# Design review of a minibinder against a PRC-barrel protein

The target was a PRC-barrel domain-containing protein from Caballeronia sordidicola.

Target sequence: MKGCHIRAADGSIGHVSGFIFDDVAWVIRYLTVDTRNWWPGGKEVLLATQWLSGTDWFDSTVSTDLTRDAIRNSPAYDDAVLLTRDYEKTLHGFYGKQAYWSESDTESLLSHIGESAP

Starting binder sequence: MLFYVDFTLNGKEIYNLLKQKDPNKVDVGVVFLSKNGFSFIKAETVPYPDLNSEEDAKKLAKELYGEKAESEFEAKLAKLVKKENGRRYWLVRV

A model of the two together, with the target as the first chain:
């Protein structure tokens, strides 16, 4: 697979450098986006697949309604750092996007639902 | 929009085996990507102690799937980047 380009609302920024998938739900949760070709201090960032507005596999293009400036300033992704729930909350909060997970902000709700449901 | 990972017939069984393998090597495996597009991904995570490069992943893919590994799939490393009780996320570089 060649790197797909990211087409933001106001122009191109970055290309797909990888993806992160969930091995329970078997879906891709995030694309990793390398922005280094677009500015000298470029970094790798995450885009949730739920924030994408379209894909063109034949044109190798992934589109989003997010702006180039938002993507440029979003939290950096570093694969030496574990992908924690706190990081995901920060990332989703930065963009003002709802979580893909169904729990509320309290971490105890998952354990109460999973353990007390029988 | 959701992107689905499509596993081969033995993907679920390999996934269960991965949960029982050496914890020091369980966080690296191989996925097989279709050459037909980004939306169709065959993924088979196989944690081997000597799996250190994409060349190793390609060699393993050829051992498992023969000539089809070179014509129909592109073997890539998968790195474990999130683990919680029964939920794991894997990074694949393209």
């Amino acid at each position: 697979m060649k790197g797909c380009h990211i087409r933001a609302a106001d122009g191109s920024i970055g290309h797909v450098s990888g993806f992160i998938f969930d091995d329970v739900a078997w879906v891709i949760r995030y694309l990793t986006v390398d922005t280094r070709n677009w500015w000298p201090g470029g970094k790798e960032v995450l885009l949730a697949t739920q924030w994408l507005s379209g894909t063109d596999w034949f044109d190798s293009t992934v589109s989003t309604d997010l702006t180039r400036d938002a993507i440029r300033n979003s939290p950096a992704y570093d694969d030496a750092v574990l992908l924690t729930r706190d990081y995901e909350k920060t990332l989703h909060g930065f963009y003002g996007k709802q979580a893909y997970w169904s729990e509320s902000d309290t971490e105890s709700l998952l354990s109460h639902i999973g353990e007390s449901a029988p | 929009m959701l992107f689905y990972v499509d596993f081969t017939l033995n993907g679920k069984e390999i996934y269960n085996l991965l949960k029982q393998k050496d914890p020091n090597k369980v966080d690296v495996g191989v996925v097989f990507l279709s050459k037909n597009g980004f939306s169709f991904i065959k993924a088979e995570t196989v944690p081997y102690p000597d799996l250190n490069s994409e060349e190793d992943a390609k060699k393993l893919a050829k051992e498992l799937y023969g000539e089809k590994a070179e014509s129909e799939f592109e073997a890539k490393l998968a790195k474990l980047v999130k683990k919680e009780n029964g939920r794991r996320y894997w990074l694949v570089r393209v």

Every structure and every effect on binding described here came from computation, not from measurement.

1. The first variant combined D6E, L33M and F38L. Binder Leu33 (strand 3) and Phe38 (strand 4) rested on target Phe19, while Asp6 (strand 1) had no steady partner. Predicted affinity was about the same, so the starting design remained the parent sequence. Met33 kept its contact and Leu38 met target Trp57 instead, suggesting tolerance for other nonpolar shapes.

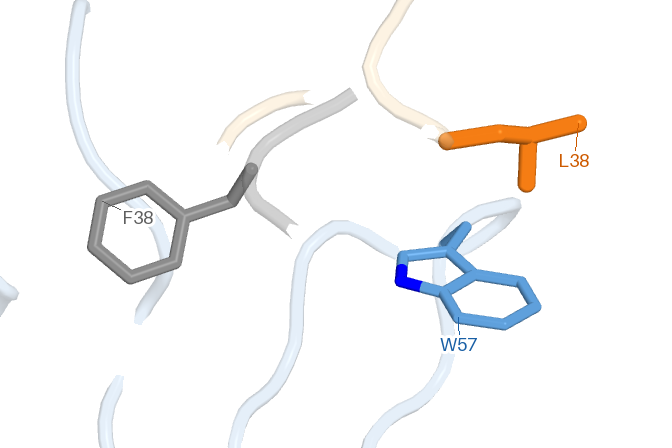
F38L beside target Trp57, with the old binder laid onto the new pose, the old side chain gray, the new one orange and target residues blue. Only one of the repeated predictions is pictured each time, with dashes for its possible hydrogen bonds; only those that persist from model to model count as bonds in the text.

2. V94T replaced the binder's last residue, which hydrogen-bonded through its backbone to target Ser17 and touched Ser17, Gly18 and Phe19. It was predicted to be harmless but was not kept. Thr94 retained that bond and lay against target Lys2 and Phe19, probably because its branched shape resembles valine's.

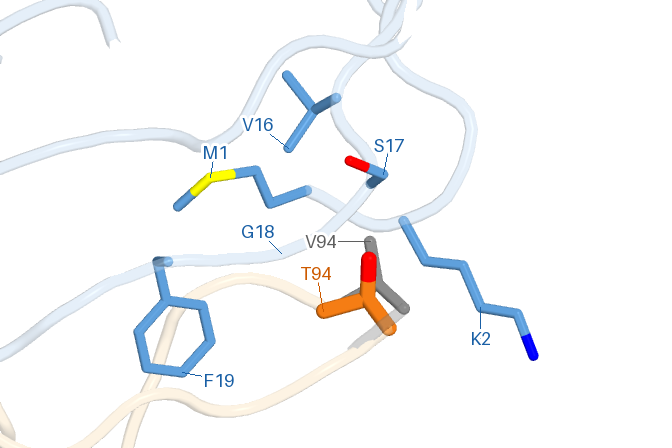
V94T with target Lys2, Ser17, Gly18 and Phe19.

3. F3Y added a hydroxyl to a strand 1 ring that contacted target Ile28, Thr49, Leu52, Thr55 and Trp57. The computed effect was neutral, and the parent sequence stood. Tyr3 lost Trp57 but held the other contacts, including a backbone bond to Ile28, which apparently sufficed.

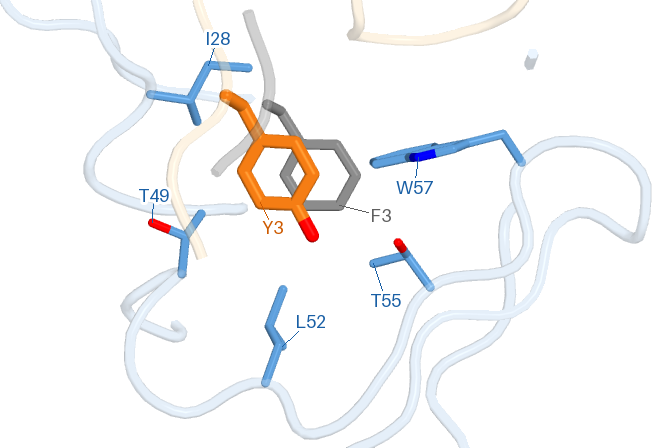
F3Y among target Ile28, Thr49, Leu52, Thr55 and Trp57.

4. Y89L, in strand 7, removed a ring that touched target Ile20, Asp22 and Arg29 and hydrogen-bonded to Tyr100. Predicted affinity hardly moved, and the variant was set aside. Leu89 reached only Ile20 and Asp22, so the ring's further contacts seemed dispensable.

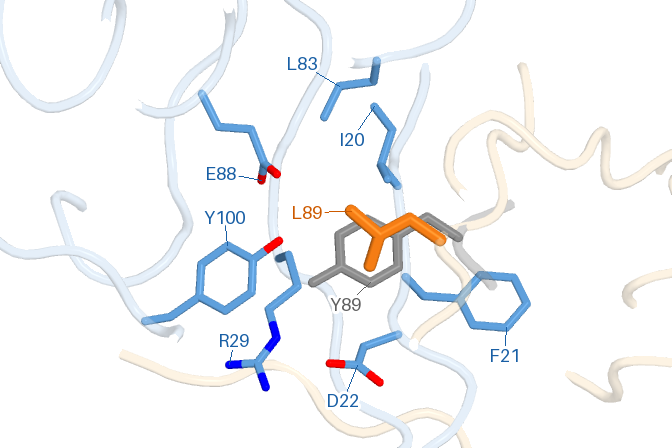
Y89L with target Ile20, Asp22, Arg29 and Tyr100.

5. F40L changed a strand 4 residue with no lasting target contact. By the model, binding was about as likely as before, and the parent sequence stayed. Leu40 reached target Phe19, a nonpolar contact that apparently added little.

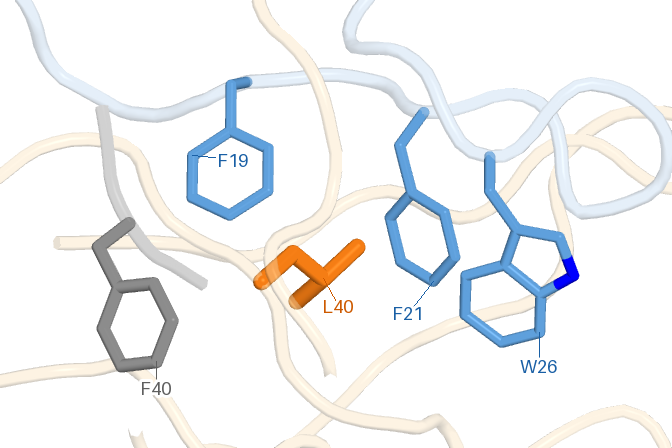
F40L near target Phe19, Phe21 and Trp26, with the old binder laid onto the new pose.

6. F38M, V81G and E84F came together. Binder Phe38 lay on target Phe19; in strand 6, Val81 touched target Ile20 and paired with the Leu83 backbone, while Glu84 grazed target Arg85. The set was computed to be strongly unfavorable and was dropped. No reliable bound arrangement emerged. Glycine may have loosened the strand, but no replacement was isolated.

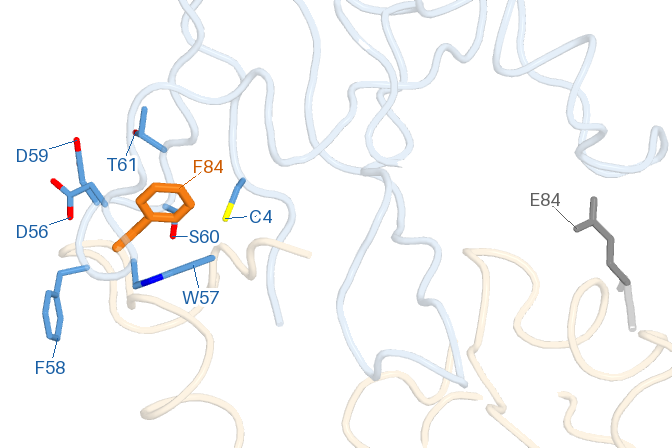
E84F near target Cys4, Trp57 and Phe58, with the variant laid onto the earlier design's pose.

7. S39A, E74Q and E84W altered strands 4, 5 and 6. Binder Ser39 had no steady partner, while Glu74 and Glu84 only brushed target Met1 and Arg85, respectively. Predicted affinity was far lower, and the variant was discarded. The model could not place it with confidence. Like variant 6, it put an aromatic ring at position 84, a possible but unproven cause.

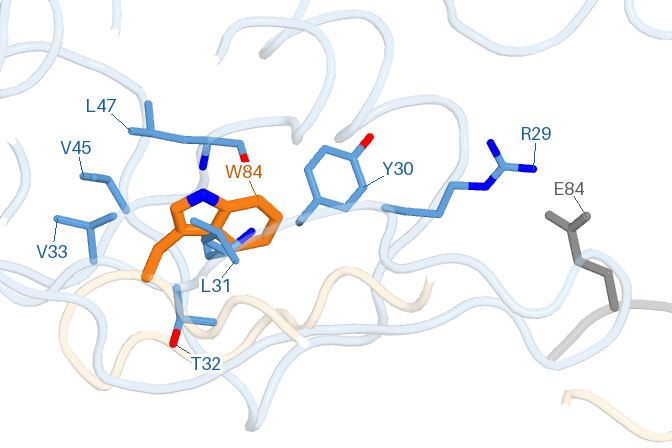
E84W near target Arg29, Tyr30 and Leu31, with the variant laid onto the earlier design's pose.

8. K19L, in strand 2, was combined with F40L and Y89L. Binder Lys19 and Phe40 lacked steady contacts, and Tyr89 met target Ile20, Asp22, Arg29 and Tyr100. Predicted affinity was far higher, and this became the parent sequence. The binder shifted: Leu19 settled on target Trp26, Leu40 on target Phe21, Trp26 and Val27, and Leu89 kept Ile20 and Asp22. Binder Leu2, Lys12 and Tyr15 gained target Phe21, Trp57 and Met1, respectively. Burying the nonpolar surface around Trp26 plausibly helped. F40L and Y89L had each been neutral alone, which pointed to K19L or to the combination.

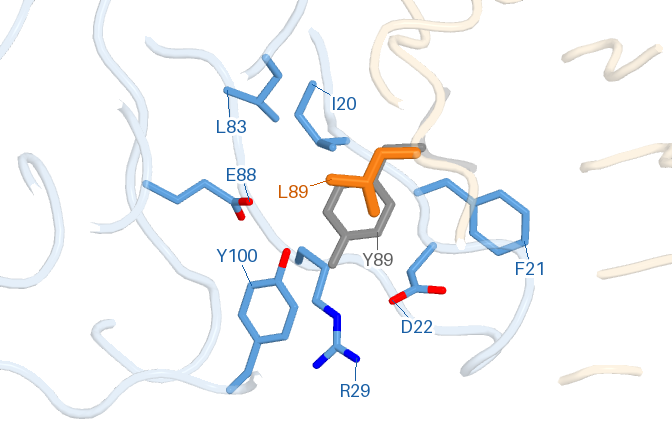
Y89L with target Ile20, Phe21, Asp22 and Tyr100.

9. K21Y, K35S and V92F followed. Binder loop residues Lys21 and Lys35 hydrogen-bonded to target Asp23 and Thr55, respectively, and Val92 (strand 7) paired with target Phe19. The set was computed to be neutral and was not adopted. Tyr21 still bonded to Asp23, Ser35 lost contact, and Phe92 added target Phe21 and Ile28. Gains and losses may have cancelled.

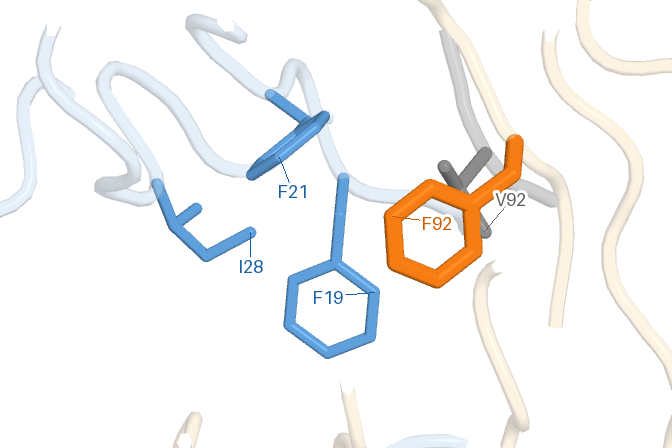
V92F with target Phe19, Phe21 and Ile28.

10. This variant carried K42Y, W90Y and V94Y. Binder Lys42 (strand 4) leaned on target Trp26, Trp90 (strand 7) on target Phe21 and Asp23, and Val94 on target Met1 and Val16 through Phe19. Predicted affinity was similar, leaving the parent sequence unchanged. Tyr42 kept Trp26, Tyr90 lost its Phe21 packing and Asp23 hydrogen bond, and Tyr94 added target Lys2. Backbone bonds at 90 and 94 survived, perhaps explaining the tolerance.

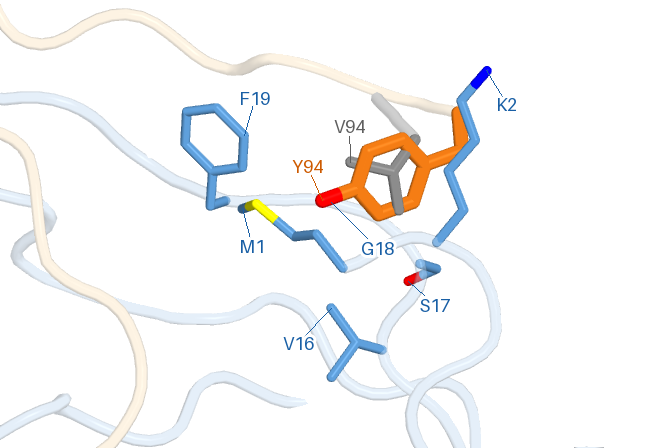
V94Y with target Met1, Lys2 and Val16 through Phe19.

11. L89Y restored tyrosine where leucine touched target Ile20 and Asp22. It was predicted to be neither helpful nor harmful, so leucine stayed. Tyr89 regained target Arg29 and the Tyr100 hydrogen bond. These again seemed unimportant, and the gain in variant 8 evidently did not require Leu89.

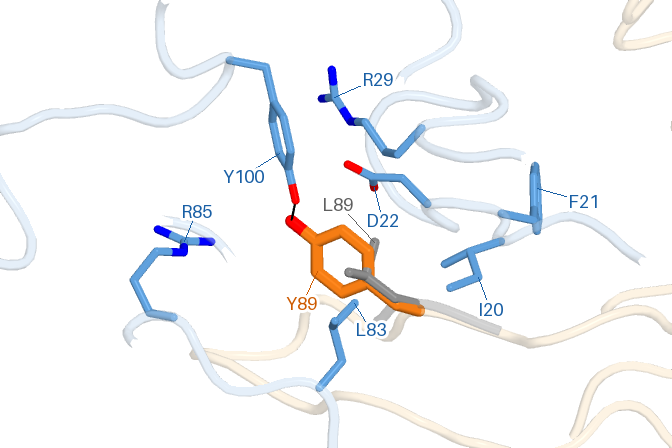
L89Y with target Ile20, Asp22, Arg29 and Tyr100.

12. K42A shortened the binder lysine lying against target Trp26. The model found binding about equally likely, and the replacement was not kept. Ala42 still touched the ring, suggesting that neither length nor positive charge was needed.

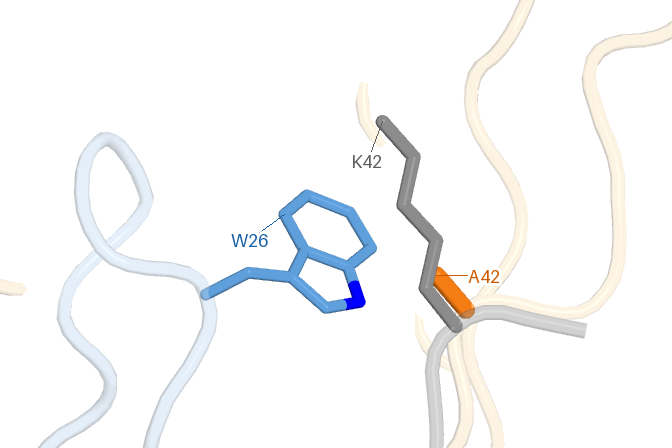
K42A beside target Trp26.

13. L89V trimmed the side chain resting on target Ile20 and Asp22. It was predicted to be harmless, and the parent sequence stood. Val89 only skimmed the target, further evidence that this side chain contributed little.

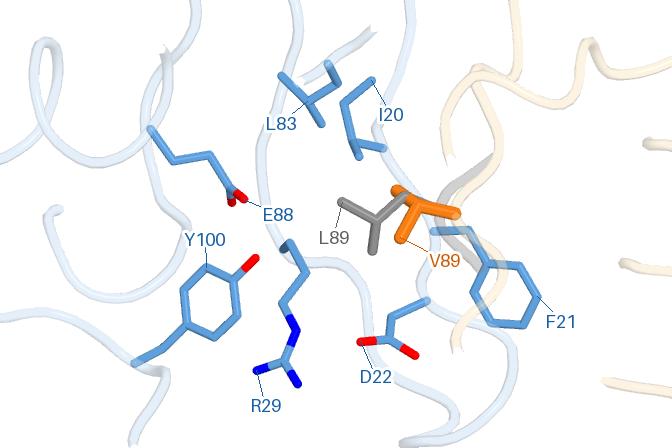
L89V with target Ile20, Phe21, Asp22 and Leu83.

14. L91E put an acid in strand 7, where leucine contacted target Ile20 and Asp79. Predicted affinity held level, and leucine was retained. Glu91 kept Ile20 and hydrogen-bonded to target Tyr77, but binder Arg93 lost its bond to target Thr32 and its salt bridge with Asp79. The trade may have been even.

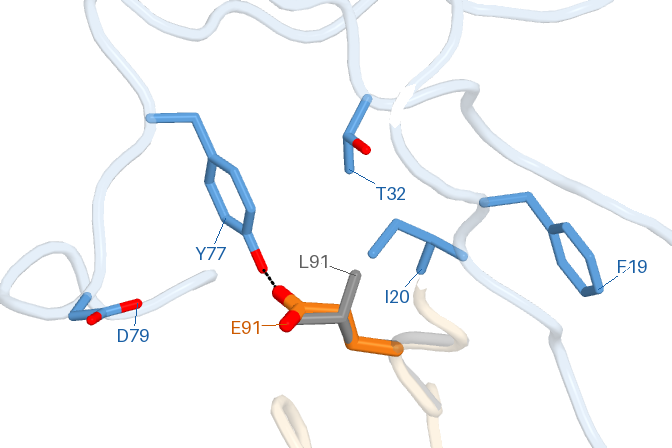
L91E with target Ile20, Thr32, Tyr77 and Asp79.

15. L40F reversed another replacement from variant 8, at a leucine touching target Phe21, Trp26 and Val27. The reversal was computed to be neutral and was not adopted. Phe40 still covered Phe21 and Trp26. With neither Leu40 nor Leu89 individually required, K19L was the likeliest source of the earlier gain, though it was never tested alone.

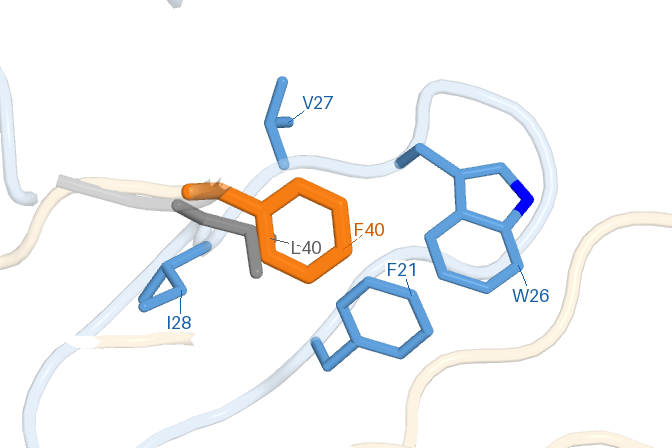
L40F with target Phe21, Trp26, Val27 and Ile28.

16. A43N changed a binder loop residue with no steady target contact. It was computed to be favorable and entered the parent sequence. Asn43 had no steady partner either. Elsewhere, binder Leu33 exchanged target Trp57 for Cys4, and binder Lys35 picked up Trp57. These contacts did not clearly explain the gain.

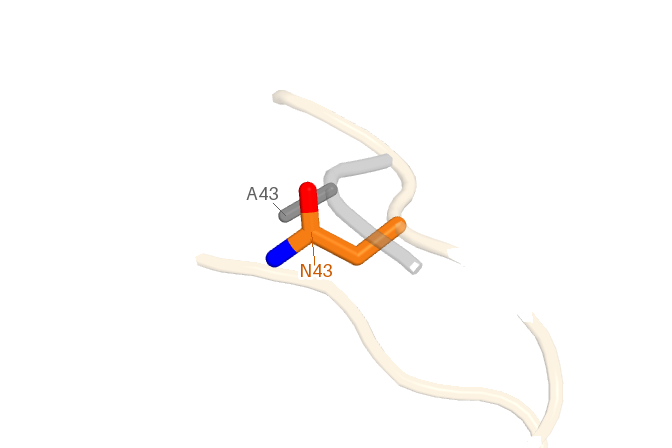
A43N, with no target residue close enough to be drawn.

17. V81I, R88V and R93I altered strands 6 and 7. Binder Val81 and Arg88 made backbone bonds with target Leu83 and Asp23, respectively; Arg93 bonded to target Thr32 and formed salt bridges with Glu44 and Asp79. By the model, this variant was far less likely to bind, and it was dropped. It had no dependable placement. Removing arginines beside an acidic surface was a plausible cause, though the replacements were not separated.

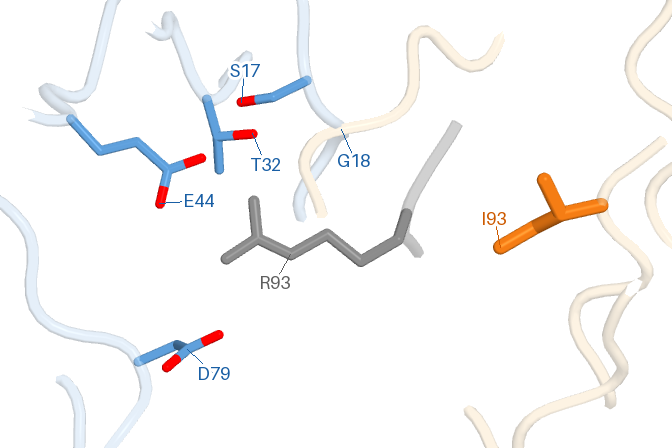
R93I near target Thr32, Glu44 and Asp79, with the variant laid onto the earlier design's pose.

18. D27V and V31F, both in strand 3, accompanied V92L. Binder Asp27 touched target Trp26, Val31 met target Met1, Phe19 and Ile28, and Val92 lay on Phe19. Predicted affinity barely changed, and none was kept. Val27 held Trp26, Phe31 lost only Met1, and Leu92 retained just its backbone bond. This nonpolar patch seemed to accept several side-chain sizes.

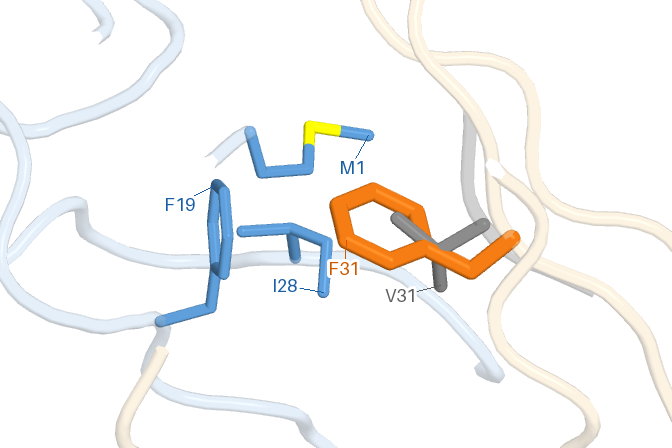
V31F with target Met1, Phe19 and Ile28.

19. L2D, K21M and F38Y were made together. Binder Leu2 (strand 1) touched target Phe21, Lys21 bonded to target Asp23, and Phe38 sat among target Met1, Val16, Leu31 and Val62. The set was predicted to be very harmful and was rejected. The binder moved, and all the replaced positions lost steady contact. A charge or hydroxyl may have been costly to bury against nonpolar residues, but losing Lys21 could also have mattered.

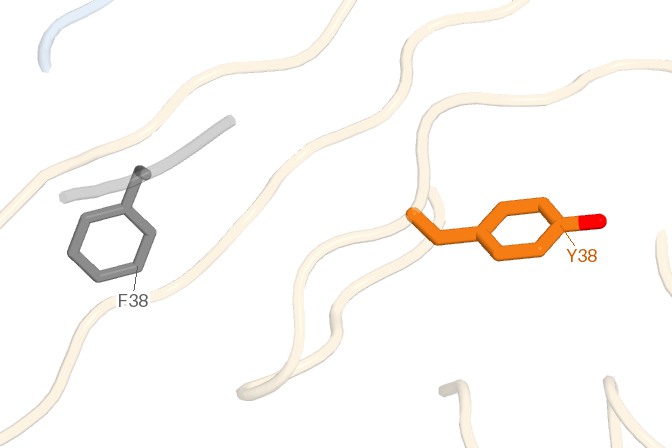
F38Y, with the old binder laid onto the new pose and no target residue close enough to be drawn.

The best design overall was variant 16, carrying K19L, F40L, A43N and Y89L, with predicted affinity far higher than at the start.

Final binder sequence: MLFYVDFTLNGKEIYNLLLQKDPNKVDVGVVFLSKNGFSLIKNETVPYPDLNSEEDAKKLAKELYGEKAESEFEAKLAKLVKKENGRRLWLVRV

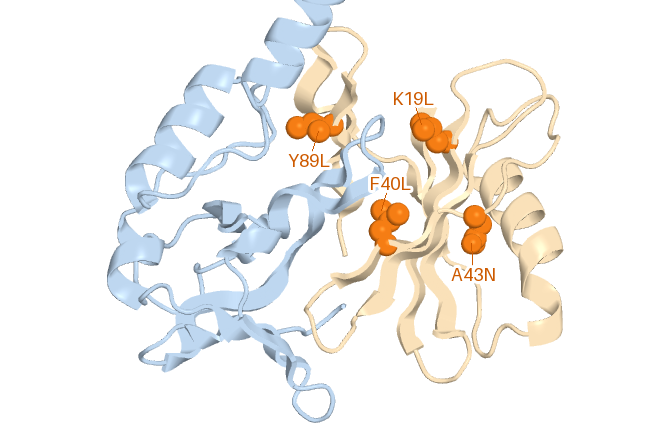
The whole final complex, with the target pale blue, the binder pale orange and side chains that differ from the start as orange spheres.

The predictions favored a binder whose residues 88, 90, 92 and 94 paired backbone to backbone with target Asp23, Phe21, Phe19 and Ser17. They also favored nonpolar cover over target Trp26 and Phe21, with leucine at binder position 19 and leucine or phenylalanine at 40. In the best design, binder Phe38 filled a nonpolar site, Arg93 met target Glu44 and Asp79, and Asn43 helped for unclear reasons. Binder positions 42, 89, 92 and 94 accepted varied side chains, and extra contacts there brought no predicted gain.

The replacements to avoid were seen only in combinations, so each remained a suspect: aromatic rings at binder position 84, glycine at 81, loss of the arginines at 88 and 93, and polar groups at 2 and 38.